# Mutating a minibinder against a SiaC family protein

The starting design is a helical minibinder of 64 residues, modelled against a SiaC family regulatory phosphoprotein domain-containing protein from Cytophagales.

Target sequence, possibly one domain of the protein: MNTLFIQNPDNLSIPDVVLDVKSGKCTISGNSYMENACNFYQTILDWLTIYTRKYQRKMQWDFHLGYYNSSSKKGLTNIIRKLSDYQSSGGQIEVNWYYFKDDLDMLEDVEDLMAYYQFKINAIAYATTYQETWLAKHKKTRALA

Starting binder: MVKLTKGERAYALKFIKIKARVIKKNSGIDLDLDLDEINKKYSDDQLFRLFESVSEIYKEVENQ

Predicted complex (target, then binder):
Amino acid sequence: MNTLFIQNPDNLSIPDVVLDVKSGKCTISGNSYMENACNFYQTILDWLTIYTRKYQRKMQWDFHLGYYNSSSKKGLTNIIRKLSDYQSSGGQIEVNWYYFKDDLDMLEDVEDLMAYYQFKINAIAYATTYQETWLAKHKKTRALA
Amino acid sequence: MVKLTKGERAYALKFIKIKARVIKKNSGIDLDLDLDEINKKYSDDQLFRLFESVSEIYKEVENQ
């Protein structure tokens, strides 16, 4: 099986994904507000099903999301469910979930996942600037007026 | 005029809410924003300008 790499630099509604076969390091970063996130997250879930069936490697999952919509939240929840199931069967998992320090709703979502699945997630606050790319795009349009 | 997708409008509203909460906590200034009404009544351009204004205030107070 191959490393899963998804990058869409021209579409800010789709996060960047790197699921590395060799190291077991898995990252989802950016924003996720696609209208239909189901197919996108199903690709990730299918990879994870094959990976955990084929290998017994330690995985490290890093989530670094600024915003996700309700359909993306369903996909993310399903990923956490599969990681929890893998750990319950003897797999080694570390999950780091980076959240903006003032995004208390996201922290609550992470805490709810931990409580529901009885599954450790390291919630890591960050203070760096927001995603400024779409702001810069729209500022250019206004400046031309 | 700025045009926003549905997702970009939701993104802007989320971070306006977060930043307004911090502005109130750190400065005492209550912007008293009704985000449901803003979503209904504001054009894309009006929403983007509000996001810019709130973001500017937030930068001034975020580390207090």

Along the binder's first helix, Tyr11 lies against target Asn31, Tyr67 and Trp134, while Phe15 meets target Gly66. Binder Lys14 and Lys17 form salt bridges with target Asp103 and Asp105, respectively, and binder Ile18 and Val22 rest on the target loop carrying Asp102. From the binder's third helix, Phe48, Phe51 and Glu52 meet a helical stretch of the target between Leu135 and Arg142.

Every structure and binding outcome here is computed, and none has been checked by experiment.

1. Problem: What happens to binding in the Y11F/F15W variant? Solution: It is predicted to go up. Binder Phe11 gives up the tyrosine's hydrogen bond to the backbone of target Gln131, but adds packing against target Tyr33, Gln131 and Glu132. The larger ring of binder Trp15 reaches beyond target Gly66 to Phe100, Thr129 and Gln131. Broader aromatic packing may explain the gain, though neither mutation can be credited alone. Both are carried forward.

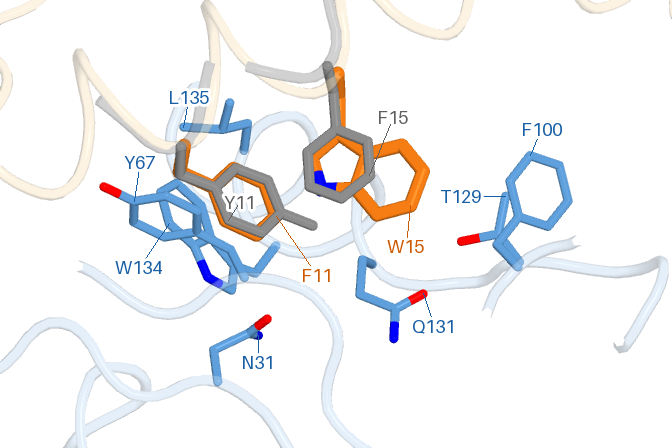
Y11F/F15W, with old side chains in gray, new ones in orange and target residues, including Tyr67, Phe100 and Trp134, in blue. The close-ups each come from a single predicted structure, whose polar contacts are dashed; the text follows the consensus of the predictions, so the two can differ.

2. Problem: Can V22Y be regarded as beneficial for engaging the target? Solution: No, it is predicted to be detrimental. Tyrosine rests on target Asp102 just as valine does, and binder Lys25 loses its salt bridge to that aspartate. The ring finds no new partner and may be too bulky beside this loop. Val22 stays.

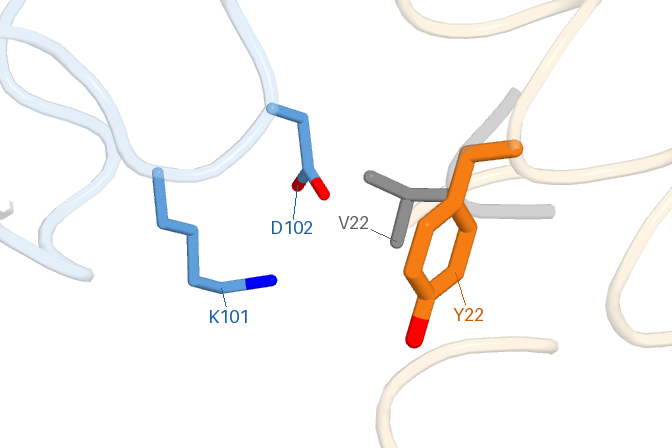
V22Y beside target Lys101 and Asp102.

3. Problem: Compared with the best design so far, does V2I improve binding? Solution: No, predicted binding is on a par. In the binder's opening loop, Val2 lies against target Arg142, whereas isoleucine only grazes target His138. This contact near the chain's end seems to matter little, and the mutation is not kept.

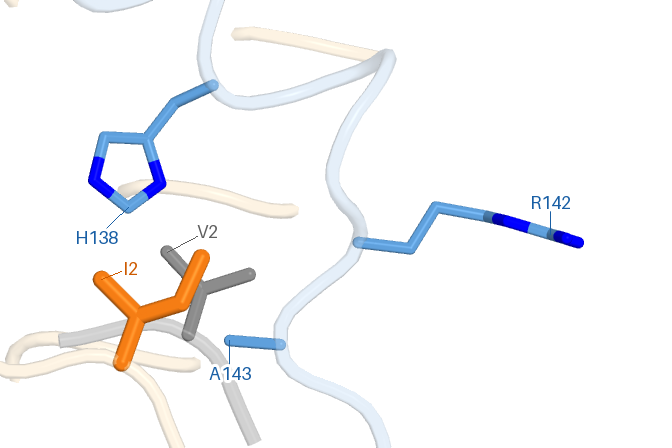
V2I with target His138, Arg142 and Ala143.

4. Problem: Is V2L/K3L bad news for binding? Solution: No, the prediction is neutral. Binder Leu2 only brushes target His138 and Arg142, and position 3 has no lasting contact as either lysine or leucine. The added hydrophobic surface apparently finds little to cover, and neither mutation is retained.

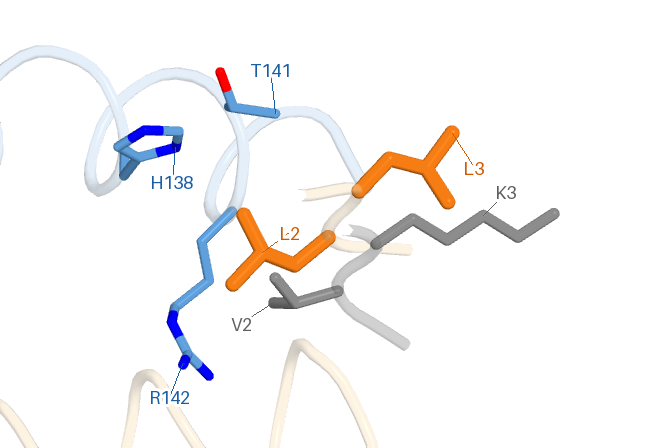
V2L/K3L with target His138, Thr141 and Arg142.

5. Problem: What happens to binding with W15M? Solution: It is predicted to fall sharply. Binder Trp15 spans target Gly66, Phe100, Thr129 and Gln131, but the methionine variant cannot be placed reliably, so its contacts are unknown. A slim, flexible chain probably cannot replace the broad ring. Trp15 stays.

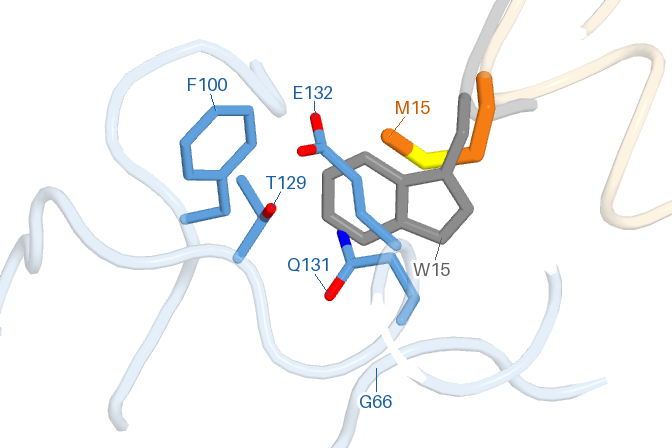
W15M among target Gly66, Phe100, Thr129 and Gln131.

6. Problem: Can K14V be counted as beneficial? Solution: No, it is predicted to be highly detrimental. Binder Lys14 hydrogen-bonds to the backbone of target Gly66, lies along Tyr67 and pairs with Asp103. Valine has neither the reach nor the charged tip for this, which may be why the variant has no dependable placement. It is set aside.

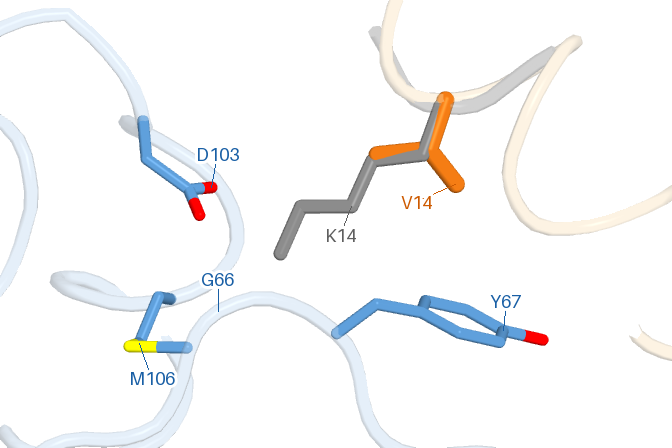
K14V laid onto the earlier design's pose, with target Gly66, Tyr67 and Asp103.

7. Problem: Does L4M/K14T bind better than the best design so far? Solution: No, predicted binding declines steeply, and both mutations are dropped. Beforehand, Leu4 in the binder's loop has no stable contact, and afterwards the whole binding arrangement is uncertain. Losing Lys14 is the likelier cause, since threonine cannot form its salt bridge to target Asp103, but L4M is not tested alone.

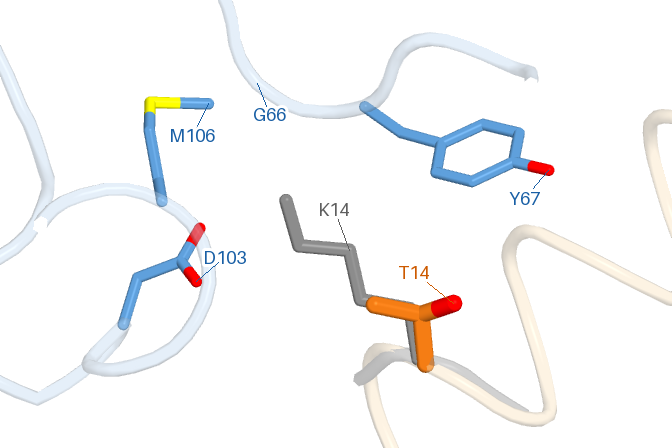
K14T laid onto the earlier design's pose, near target Gly66, Tyr67 and Asp103.

8. Problem: Is I18V bad news for binding? Solution: No, it is good news: predicted binding rises. On the binder's first helix, both residues touch target Phe100, Asp102 and Asp103, so the contacts do not explain the gain. Valine, one carbon smaller, may simply fit this loop more comfortably. I18V joins Y11F/F15W in the best design so far.

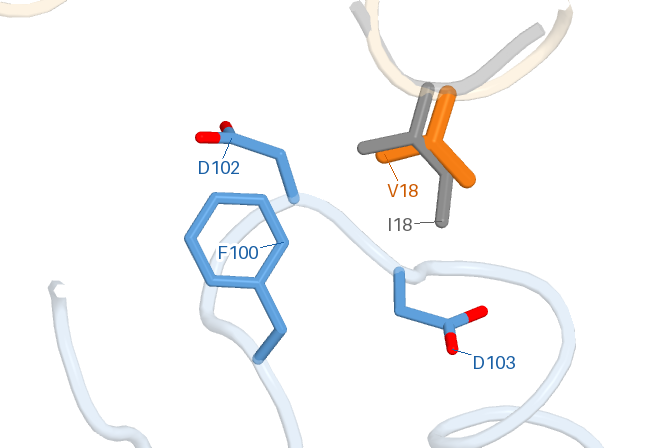
I18V against target Phe100, Asp102 and Asp103.

9. Problem: What does F48L do to binding? Solution: Predicted binding stays put. Phe48, on the binder's third helix, meets target Leu135, Ala136 and Lys139, while leucine settles against Trp134 and His138. This target helix seems to accept either hydrophobic shape. With nothing gained, Phe48 remains.

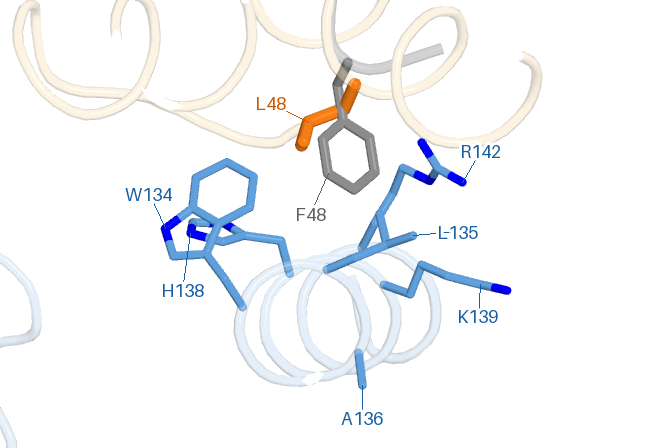
F48L beside target Trp134, Leu135, His138 and Lys139.

10. Problem: Is V22F beneficial for engaging the target? Solution: No, it is computed to be detrimental. Like tyrosine, phenylalanine reaches only target Asp102, which valine already touches. This time binder Lys25 keeps its salt bridge, so ring bulk is the more plausible explanation for both results. Val22 is retained.

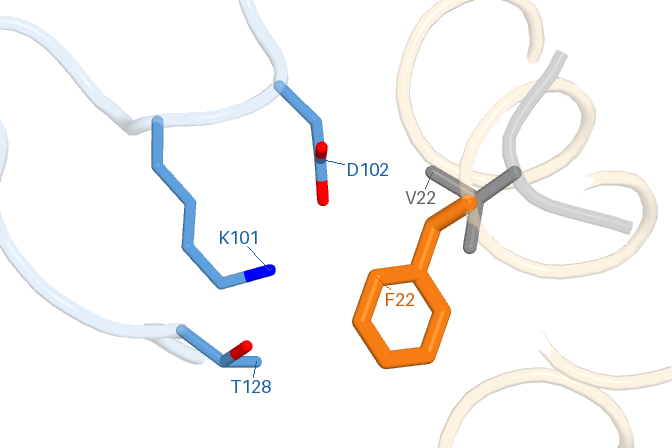
V22F with target Lys101, Asp102 and Thr128.

11. Problem: Set against the best design so far, does K14R improve binding? Solution: No, predicted binding declines greatly. Arginine preserves the packing with target Tyr67 and the salt bridge to Asp103, but loses the hydrogen bond to the Gly66 backbone. Positive charge alone appears insufficient, and lysine's compact tip may fit where arginine's broad, flat one cannot. Lys14 stays.

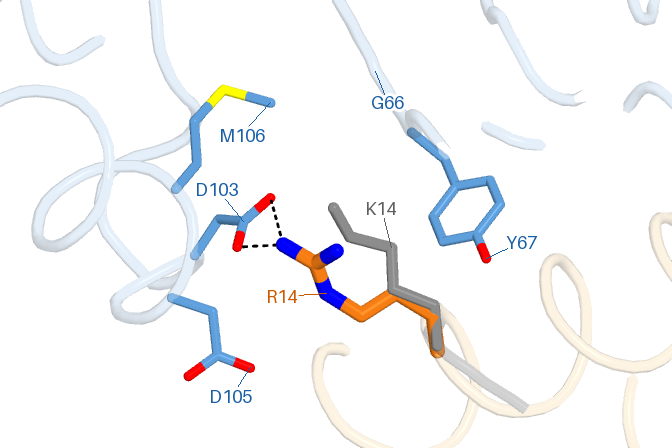
K14R with target Gly66, Tyr67, Asp103 and Asp105.

12. Problem: Does V22P spell trouble for binding? Solution: Yes, predicted binding suffers badly. Valine rests on target Asp102, whereas the proline variant yields no trustworthy bound arrangement. Proline lacks the backbone hydrogen that helices use for bonding, so it may distort the binder's first helix. It is discarded.

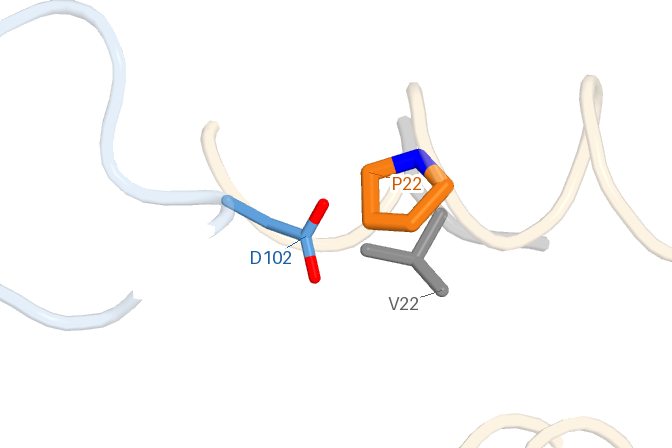
V22P laid onto the earlier design's pose, beside target Asp102.

13. Problem: What happens to binding in the F11Y/K25Y variant? Solution: It is expected to stay about level. Binder Tyr11 keeps target Asn31, Tyr67 and Gln131 as neighbours and trades Leu135 for Tyr33 and Trp134. Binder Tyr25 finds no steady partner, losing both lysine's salt bridge to target Asp102 and its unfavorable closeness to Lys101. These effects may cancel, and neither mutation is kept.

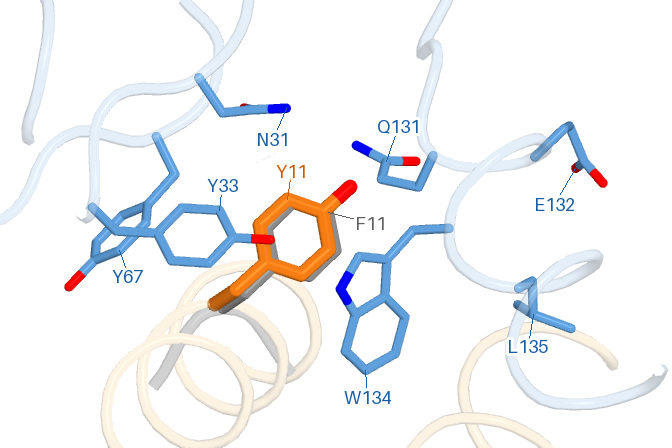
F11Y among target Asn31, Tyr33, Tyr67, Gln131 and Trp134.

14. Problem: Can G7D/K19M be regarded as beneficial? Solution: No, the pair is predicted to be detrimental. In the binder's first helix, Gly7 only skims target Tyr33 and Tyr67, while Asp7 presses against Tyr33 and hydrogen-bonds to Asn69. Binder Met19, however, loses lysine's contact with target Glu132. Either mutation could be responsible, and both are left behind.

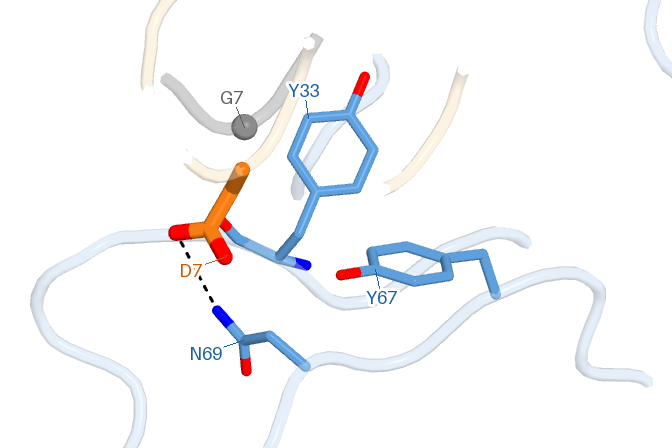
G7D with target Tyr33, Tyr67 and Asn69.

15. Problem: Does K14N improve on the best design so far? Solution: No, predicted binding drops a long way, and the variant cannot be positioned with confidence. Asparagine can donate hydrogen bonds, but it is short and neutral, so it probably cannot link target Gly66 and Asp103 as lysine does. Lys14 is kept.

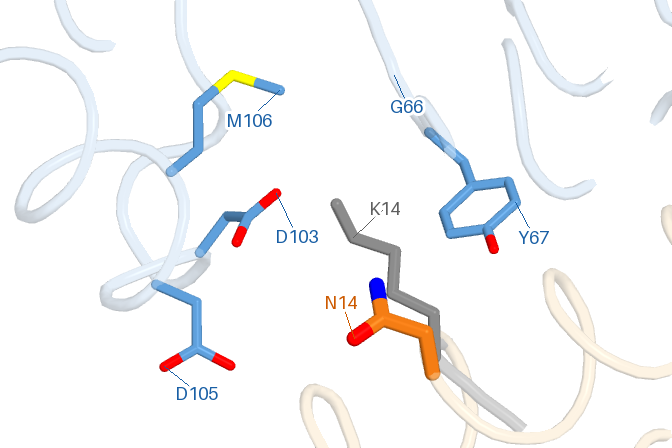
K14N laid onto the earlier design's pose, with target Gly66, Tyr67 and Asp103.

16. Problem: With Val18 now in the binder, is W15M bad news? Solution: Yes, predicted binding again suffers greatly. Here binder Trp15 touches target Gly66, Phe100 and Glu132, while methionine retains only Phe100. Binder Lys14 also loses its hydrogen bond to target Gly66, suggesting that the ring helps seat its neighbour. A new salt bridge from binder Lys19 to target Glu132 does not compensate, and Trp15 stays.

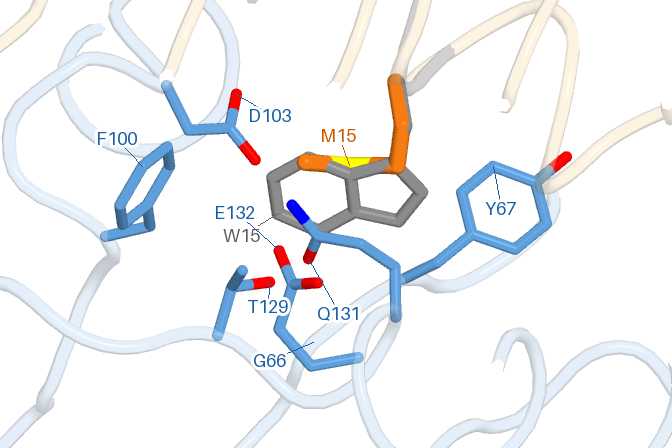
W15M with target Gly66, Tyr67, Phe100 and Glu132.

17. Problem: What becomes of binding with E8R/V18I? Solution: It is predicted to go down. Glu8, in the binder's first helix, touches target Leu135 and forms a salt bridge with Lys139, whereas arginine lies against target Tyr33. Binder Ile18 keeps valine's partners but undoes an earlier gain, so the decline cannot be pinned on arginine. Neither mutation is adopted.

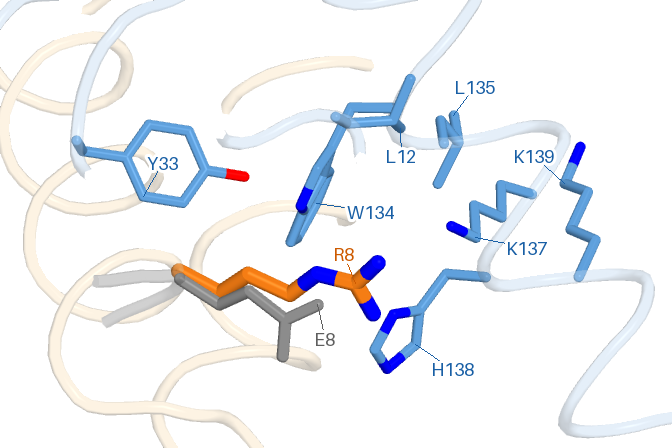
E8R with target Tyr33, Leu135 and Lys139.

18. Problem: Can E8D be regarded as beneficial for engaging the target? Solution: Yes, it is predicted to be highly beneficial. Binder Asp8 gives up target Leu135 and Lys139, instead hydrogen-bonding to Tyr33 and nestling against Trp134. Binder Leu4, Phe11 and Lys19 also gain contacts with target His138, Tyr33 and Gln131, respectively, although binder Val18 loses touch with target Asp103. The shorter acid may let the first helix settle more snugly. E8D is carried forward.

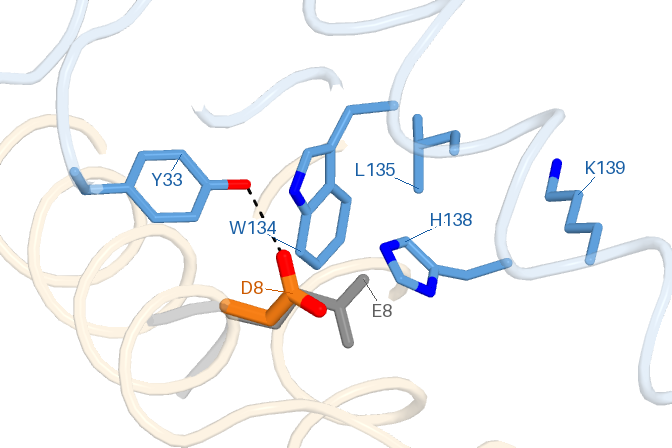
E8D with target Tyr33, Trp134, Leu135 and Lys139.

19. Problem: Compared with the best design so far, does F48K improve binding? Solution: No, predicted binding declines sharply. Binder Phe48 covers target Trp134, Leu135, His138 and Lys139, while lysine hardly reaches Trp134. Binder Tyr58, Lys59 and Glu62 also lose packing contacts. A positive charge probably suits this partly hydrophobic, partly basic patch poorly, loosening the third helix from the target. Phe48 stays.

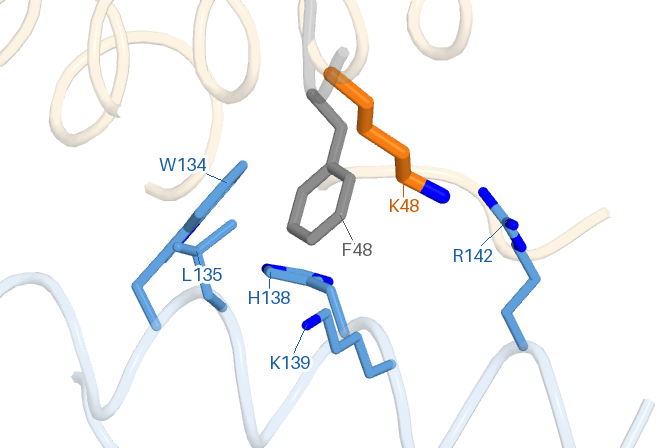
F48K beside target Trp134, Leu135, His138 and Lys139.

The best design overall comes from trial 18 and carries E8D/Y11F/F15W/I18V. Its interface is modelled with confidence, and its predicted binding is far better than that of the starting design.

Final binder: MVKLTKGDRAFALKWIKVKARVIKKNSGIDLDLDLDEINKKYSDDQLFRLFESVSEIYKEVENQ

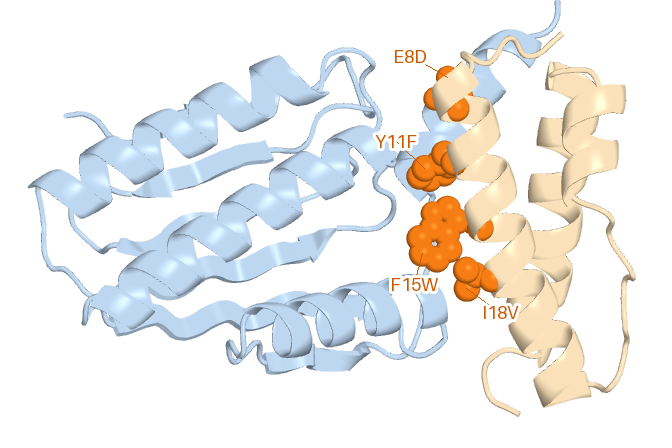
The final complex, with the target in pale blue, the binder in pale orange and side chains that differ from the start as orange spheres.

What, then, does this target want from a binder? The predictions favor a first helix built around Lys14 and Trp15. The lysine links the backbone of target Gly66 to Asp103, a role that even arginine fails to fill, and the tryptophan spreads a broad ring across target Gly66, Phe100, Thr129 and Gln131. They also favor a short acid at binder position 8, beside target Tyr33 and Trp134, and compact valines at positions 18 and 22, against the target's acidic loop. At binder position 11, either phenylalanine or tyrosine appears acceptable.

On the third helix, the predictions favor a hydrophobic residue at position 48, with leucine about as good as phenylalanine, while the mutations tried at binder positions 2 and 3 offer nothing. They argue against replacing Lys14, exchanging Trp15 for methionine, putting an aromatic ring or proline at position 22, and placing lysine at position 48.